The binder covered a largely nonpolar patch on the TNase-like domain-containing protein from Magnetospirillum moscoviense, formed by several strands, the loops beside them and part of the amino-terminal segment. The binder was a helical miniprotein of 93 residues whose second helix lay across this surface. All structures and binding effects described here were predicted, not measured.

Target sequence: MLAASAAPAAEPLPGPIRAEVLRIIDGDTFQARLRVWLDTEVTVLVRVRRLDTDELHGPCRPRALSARDALTRLLPGWVTLTDIAHDKYGGRVDATVTLPDGTDLAAAMAGWGKACR

Starting binder sequence: MSFEEEFERIYKEFEEFLKEAKKILSQETEDGEALFLIVFLRLASLYRKLQALVNANNGDPKYIKKLEKLEKLMKEKAEEAKRQKRRRRRRRQ

Predicted starting complex, target first:
């Protein structure tokens, strides 16, 4: 009887889940509202998988601000989340983000990757 | 794996995650929203799998009844979660 201890609770949830974009935090993180099963609404921070931009409070603030501006221009009112998992910090989930036209957000943001060590 | 074995396996997993949802609702609110989302999405996914299994098994009324009970229970839990969310919003920063 070990099924409970071997439960796959940690594996990412495949989605897709529609998410309404509420506000941009930085170049790789935004706040979203998800409407899920049974008319349940949840607001969380979404960290974009495969995207790592410069920190707003780090040595490359101008690039970090530029990345945030780029994310703001690219993110429409809603997106699709897949491969969703809890990030153990601060009300955040990690997810692959797809735009309404099918574009992978991380790929669209490729030029804005972290440059500072 | 037989229909009955697969249904029972997923049903048990559903019950385990439901217990997890209860723990999250009783804990700190900040991490609770993200954890609640993950557990709730997992429950939804498991429910859809059970639904698909029952449909593939000619919609046996015994198991349709089980699905109906789960859905009703989850509707009650979703409403309870909404009420708790309103109370937590009053605490503010």
């Amino acid at each position: 009887m070990l099924a409970a201890s071997a439960a796959p609770a940690a594996e990412p949830l495949p989605g897709p889940i529609r998410a309404e974009v509420l506000r941009i935090i930085d170049g790789d993180t935004f706040q979203a509202r998800l409407r899920v099963w049974l008319d349940t609404e949840v607001t969380v921070l979404v960290r974009v998988r495969r995207l790592d931009t410069d920190e707003l409070h780090g040595p490359c603030r101008p690039r970090a601000l530029s990345a945030r501006d780029a994310l703001t221009r690219l993110l429409p009112g809603w997106v699709t989340l897949t491969d969703i998992a809890h990030d153990k910090y601060g009300g955040r989930v990690d997810a692959t983000v797809t735009l309404p036209d099918g574009t992978d957000l991380a790929a669209a943001m490729a030029g804005w990757g972290k440059a500072c060590r | 794996m037989s229909f009955e074995e697969e249904f029972e396996r997923i049903y048990k997993e559903f019950e385990e995650f439901l217990k997890e949802a209860k723990k999250i609702l009783s804990q700190e609110t900040e991490d609770g929203e993200a954890l609640f989302l993950i557990v709730f999405l997992r429950l939804a996914s498991l429910y859809r799998k059970l639904q698909a299994l029952v449909n593939a098994n000619n919609g046996d009324p015994k198991y349709i009844k089980k699905l109906e009970k789960l859905e009703k229970l989850m509707k009650e839990k979703a409403e309870e979660a909404k009420r708790q969310k309103r109370r937590r919003r009053r605490r503010r920063q």

Each design was made from the best one so far, called the parent, and compared with it. All changes were to the binder.

## Design 1: position 47

With tyrosine 47 changed to tryptophan, predicted binding stayed about the same. Either ring packed from helix 2 against the target's Trp37, so the larger one apparently added nothing useful. The starting design remained the parent.

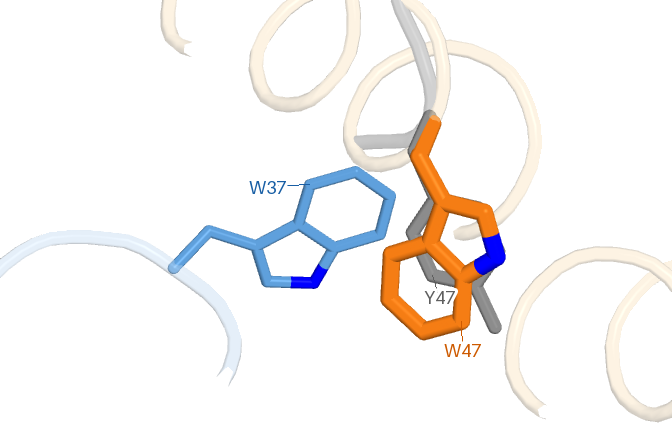
Tyrosine 47 to tryptophan beside target Trp37, with the old side chain in gray, the new one in orange and target residues in blue. Throughout, dashed lines are the polar contacts of just the one model drawn; only those that persist from model to model count as bonds in the text.

## Design 2: positions 42 and 85

Changing arginine 42 to glutamine and lysine 85 to valine left computed binding essentially unaltered. In helix 2, Gln42 gave up arginine's salt bridge and backbone hydrogen bond to target Glu11, but kept target Leu13 and reached Pro8. In helix 3, Val85 lost lysine's hydrogen bond to the backbone of target Glu41. These polar links seemed dispensable or compensated, and neither change was kept.

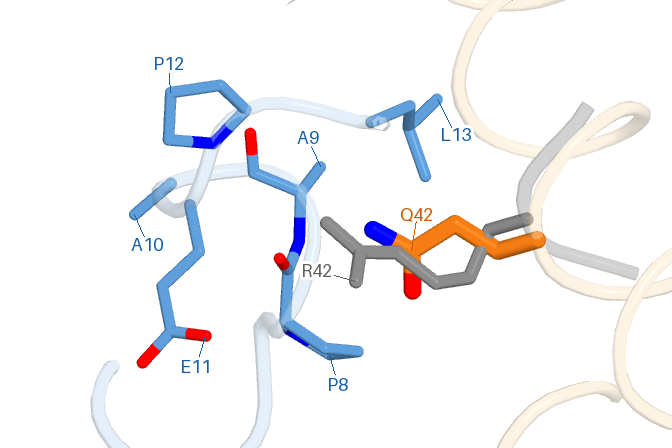
Arginine 42 to glutamine, with target residues Pro8 through Leu13.

## Design 3: position 40

Predicted affinity improved when phenylalanine 40 became histidine. This helix 2 residue still packed against target Val36, Trp37, Leu38 and Thr40, and now also hydrogen-bonded to the Trp37 backbone. Histidine probably suited the site by combining a flat ring with polar nitrogens. Elsewhere, binder Ala78 met target Leu38, and binder Lys82 formed a salt bridge with target Asp39. This design became the parent.

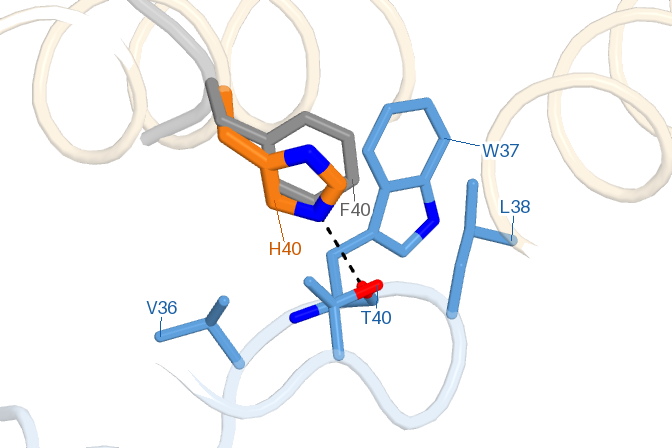
Phenylalanine 40 to histidine, with target Val36, Trp37, Leu38 and Thr40.

## Design 4: position 42

In the arginine 42 to glutamate variant, the modelled interaction was weakened. Glu42 still touched target Leu13 but lost the hydrogen bond to the Glu11 backbone, and binder Ala78 left target Leu38. Since neutral glutamine had been tolerated earlier, repulsion from target Glu11 was a plausible cause. The change was discarded.

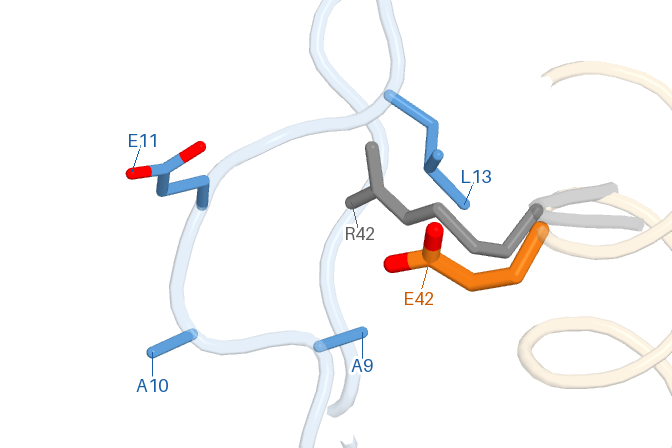
Arginine 42 to glutamate, with target Ala9, Ala10, Glu11 and Leu13.

## Design 5: position 74

Changing methionine 74 to isoleucine was predicted to strongly disfavor complex formation. Ile74 kept target Trp37 and added Leu38, but farther along helix 3, binder Ala78 and Lys82 lost their partners. A stiff, branched side chain may have seated the helix less well than flexible methionine did. The parent stood.

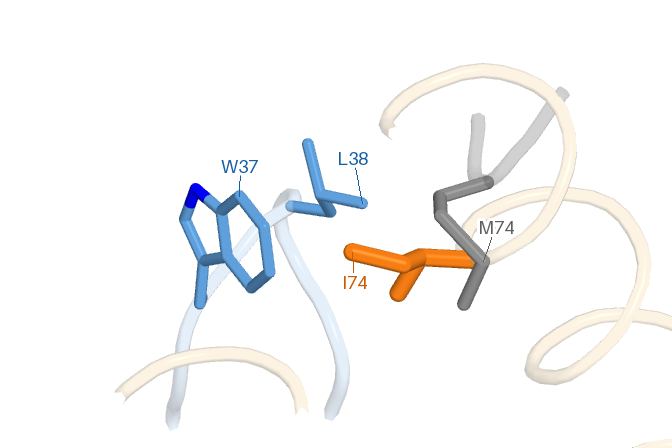
Methionine 74 to isoleucine, with target Trp37 and Leu38.

## Design 6: position 89

The arginine 89 to tyrosine variant was computed to bind much like the parent. Neither residue, near the end of helix 3, made lasting contact with the target. Binder Ala78 again left target Leu38, suggesting that this contact alone mattered little. The change was not kept.

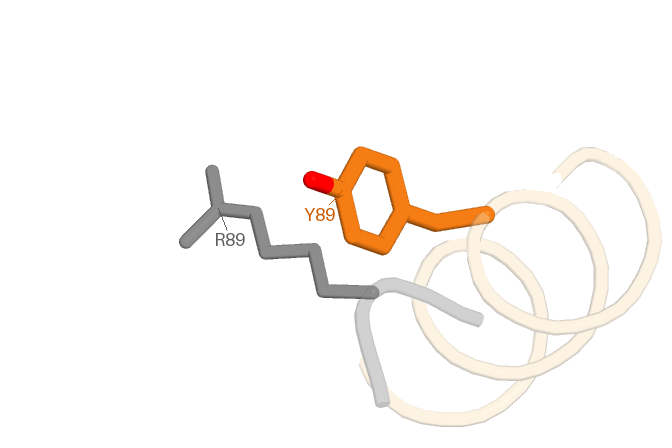
Arginine 89 to tyrosine, with the old binder laid onto the new pose and no target residue near enough to draw.

## Design 7: position 44

With alanine 44 changed to proline, predicted binding deteriorated sharply. Pro44 still touched target Trp37, but the pose shifted. Binder His40 gained hydrogen bonds, while binder Asp31 and Ala34 lost their contacts in the target's Gly91 and Arg92 region. Proline cannot donate a backbone hydrogen bond and probably distorted helix 2. Alanine stayed.

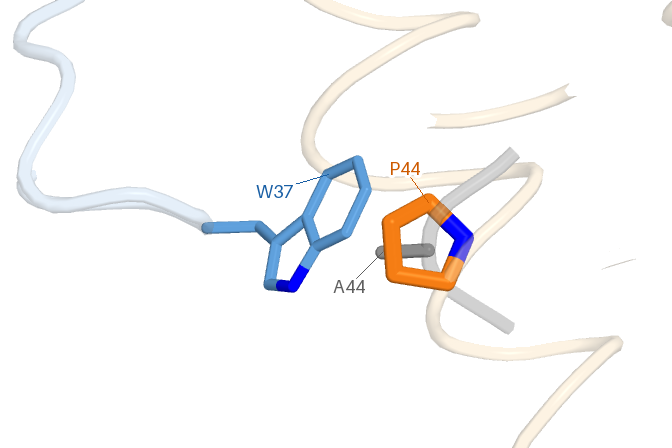
Alanine 44 to proline, with target Trp37.

## Design 8: positions 31 and 36

Changing aspartate 31 to tyrosine and phenylalanine 36 to leucine gave much weaker computed binding. From the loop before helix 2, Asp31 had hydrogen-bonded to target His86 and the Gly91 backbone, whereas Tyr31 only rested on Gly90. The smaller Leu36 kept target Val42 but lost Thr40. Either loss could have been responsible, and both changes were dropped.

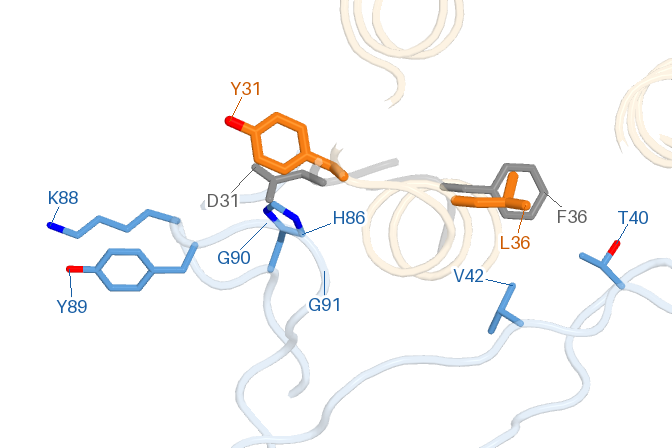
Aspartate 31 to tyrosine and phenylalanine 36 to leucine, with target Thr40, Val42, His86, Gly90 and Gly91.

## Design 9: positions 40, 43 and 92

Predicted affinity fell after changing histidine 40 to phenylalanine, leucine 43 to methionine and arginine 92 to asparagine. Position 43 only grazed target Trp37 in either form, and position 92 stayed clear of the target. Phe40 lost the hydrogen bond to the Trp37 backbone, and binder Phe36 slipped off target Thr40 and Val42. This agreed with design 3, without isolating the reversal. The parent was retained.

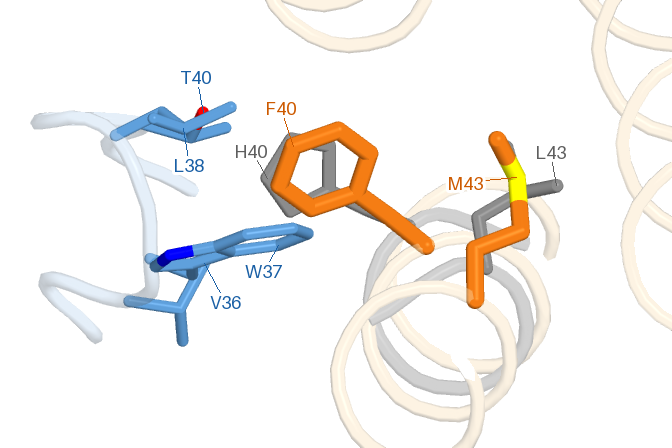
Histidine 40 to phenylalanine and leucine 43 to methionine, with target Val36, Trp37, Leu38 and Thr40.

## Design 10: positions 31, 36 and 74

With aspartate 31 changed to asparagine, phenylalanine 36 to glutamine and methionine 74 to glutamine, the modelled interaction was greatly weakened. Asn31 lacked aspartate's hydrogen bonds, and Gln36 left the target. Gln74 touched target Trp37 and Leu38, but binder His40 lost its hold on Trp37. Polar amides were perhaps poor substitutes for nonpolar packing. None was kept.

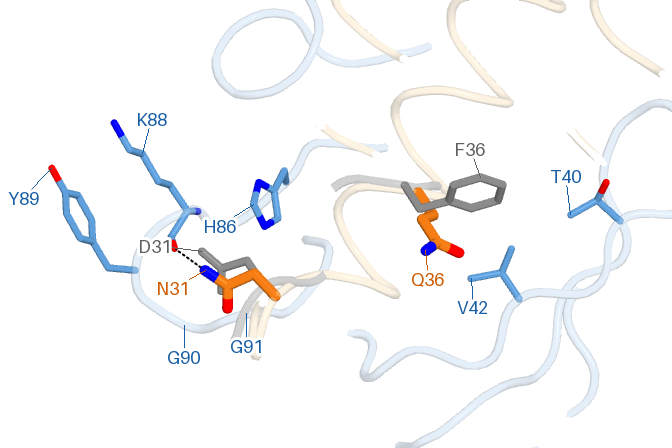
Aspartate 31 to asparagine and phenylalanine 36 to glutamine, with target Thr40, Val42, His86, Gly90 and Gly91.

## Design 11: positions 31, 42 and 75

Changing aspartate 31 to valine, arginine 42 to methionine and lysine 75 to tyrosine likely disfavored complex formation, according to the prediction. Val31 lost touch with the target. Met42 packed against target Pro8, Ala9 and Leu13 without bonding to Glu11, while Tyr75 met target Leu38 as lysine had. Lost hydrogen bonds may have outweighed the added packing, and the parent stood.

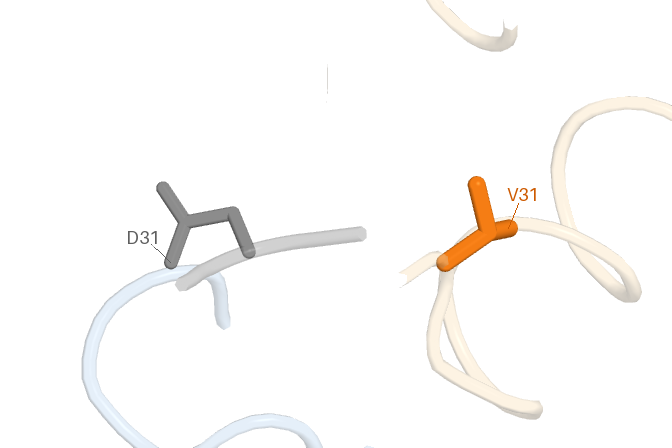
Aspartate 31 to valine, with the old binder laid onto the new pose and no target residue near enough to draw.

## Design 12: positions 14 and 47

The variant changing phenylalanine 14 to leucine and tyrosine 47 to leucine was predicted to be a far weaker binder than the parent. The original rings, from helices 1 and 2, had both packed against target Trp37, and neither leucine did. Binder His40 also lost its hydrogen bond there. The target's broad indole ring seemed to need at least one of these aromatic neighbors, and both stayed.

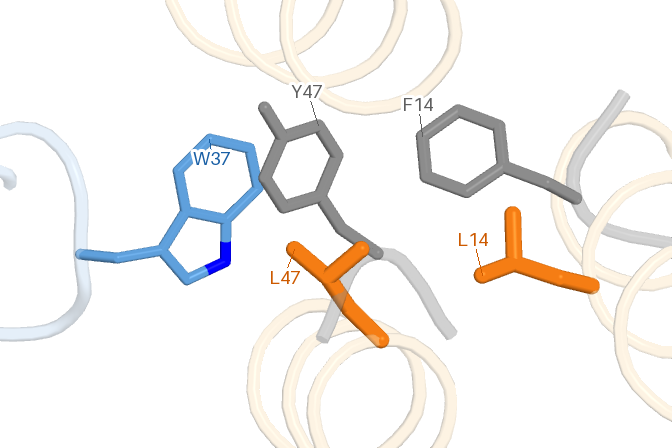
Tyrosine 47 to leucine and phenylalanine 14 to leucine, with target Trp37.

## Design 13: positions 36 and 37

With phenylalanine 36 changed to lysine and leucine 37 to tyrosine, predicted binding deteriorated severely. No reliable placement emerged, so the new contacts were unknown. In the parent, binder Leu37 had nestled against target Leu34, Val42 and Val44, with binder Phe36 alongside. Charge or extra bulk may have been incompatible with this greasy surface. Both changes were dropped.

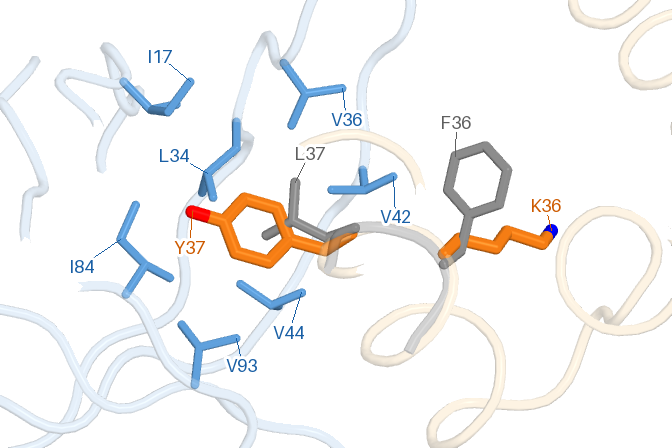
Leucine 37 to tyrosine and phenylalanine 36 to lysine, with target residues including Leu34, Val36, Val42 and Val44.

## Design 14: positions 42 and 74

Changing arginine 42 to leucine and methionine 74 to arginine gave far weaker computed binding, and the binder's position was again uncertain. Leucine's side chain could not hydrogen-bond to target Glu11, and arginine put a charge where methionine had packed against target Trp37. Their separate effects were unresolved, and neither was kept.

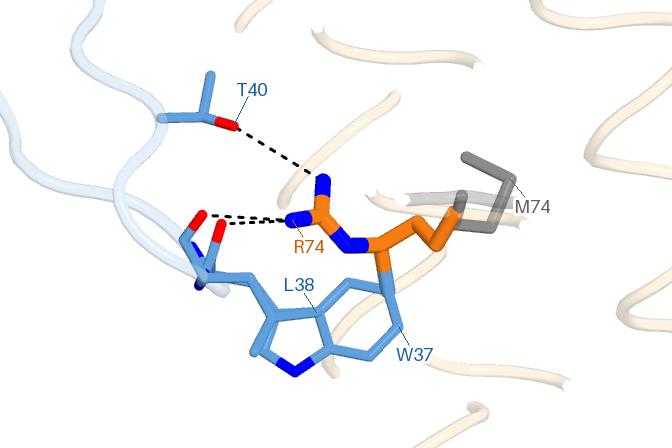
Methionine 74 to arginine, with target Trp37, Leu38 and Thr40.

## Design 15: positions 20, 30 and 33

Predicted affinity rose after changing glutamate 20 to proline, glutamate 30 to aspartate and alanine's substitution for glutamate 33. Position 20, in helix 1, stayed off the target, and loop residue 30 lost its faint contact with target Gly90 and Gly91. Glu33 had packed on target Val42, whereas Ala33 only brushed Val42, Thr43 and Val44. Binder Leu37 gained target Val36, while binder Asp31 lost its bond to Gly91. Removing a charge beside nonpolar residues may have helped, but the contacts gave no clear explanation. All three changes entered the new parent.

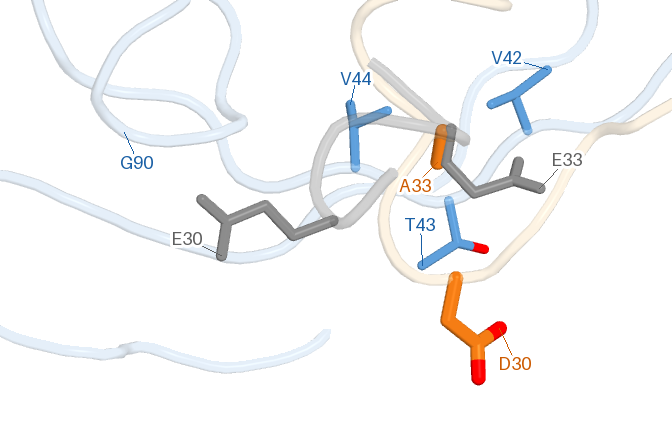
Glutamate 33 to alanine and glutamate 30 to aspartate, with target Val42, Thr43, Val44 and Gly90.

## Design 16: positions 11 and 89

In the variant changing tyrosine 11 to leucine and arginine 89 to aspartate, the modelled interaction was strengthened. Neither position, in helices 1 and 3 respectively, steadily touched the target before or after. Binder Phe17 gained target Ala9 and binder Met74 gained target Leu38, while binder Leu37 lost target Val36. The effect was presumably indirect, and this design became the parent.

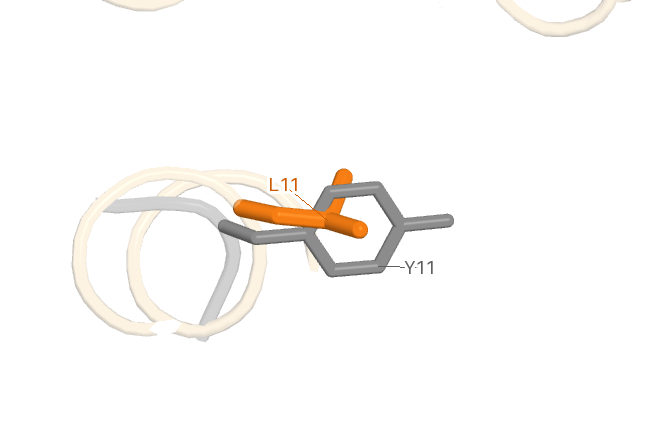
Tyrosine 11 to leucine, with no target residue near enough to draw.

## Design 17: positions 17, 41 and 42

Changing phenylalanine 17 to tyrosine, leucine 41 to histidine and arginine 42 to tyrosine was predicted to strongly disfavor complex formation. No dependable bound arrangement was found. In the parent, Phe17 had packed on target Ala3 and Ala9, Leu41 on target Leu13, Ile17 and Val36, and Arg42 had bonded to the target's Glu11 backbone. Polar histidine in Leu41's nonpolar pocket was one possible cause. The changes were discarded.

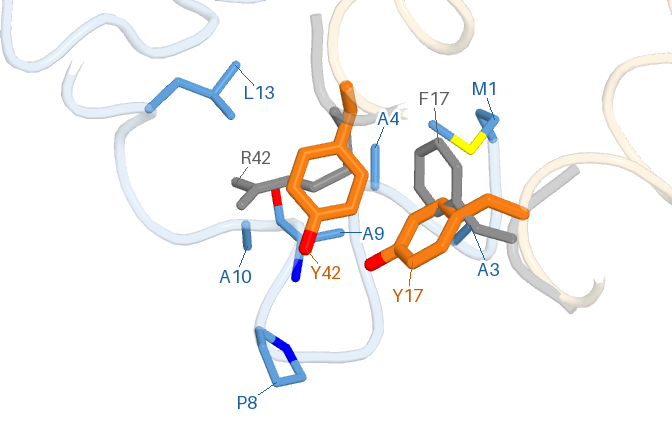
Phenylalanine 17 to tyrosine and arginine 42 to tyrosine, with the variant laid onto the parent's pose near target Ala3, Pro8, Ala9 and Leu13.

## The resulting binder

Design 16 was the best overall, with a confidently modelled interface and far better predicted binding than the start. It carried Leu11, Pro20, Asp30, Ala33, His40 and Asp89.

Final binder sequence: MSFEEEFERILKEFEEFLKPAKKILSQETDDGAALFLIVHLRLASLYRKLQALVNANNGDPKYIKKLEKLEKLMKEKAEEAKRQKRRRDRRRQ

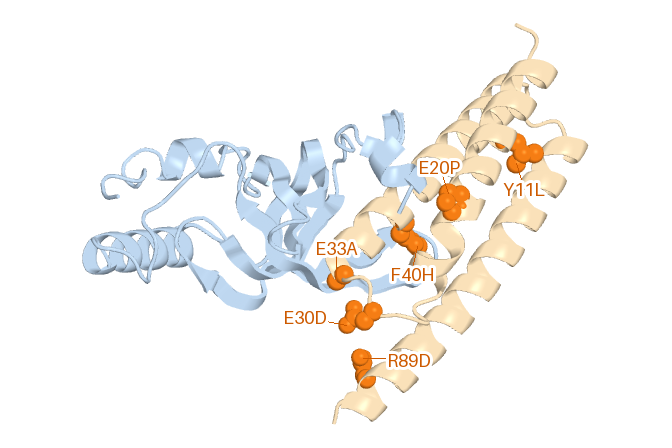
The whole final complex, with the target in pale blue, the binder in pale orange and side chains that differ from the start as orange spheres.

## What the target wanted

The predictions favored a nonpolar face on helix 2. Binder Phe36, Leu37, Ile38 and Leu41 covered the target's strands and Leu13, although Ile38 was never varied and the others changed only in combinations. Around target Trp37, they favored aromatic rings at binder positions 14 and 47, alanine at 44 and flexible methionine at 74. The clearest single gain was histidine at 40, which both packed and hydrogen-bonded to the target's backbone.

At the edges, the predictions favored keeping binder Asp31 and a hydrogen-bond donor, arginine or possibly glutamine, at 42. They argued against a negative charge near target Glu11, proline within helix 2, branching at position 74, and probably polar or charged replacements in the nonpolar patch. The helpful changes at binder positions 11, 20, 30, 33 and 89 came in groups with little direct contact, so they offered no rule for any one side chain.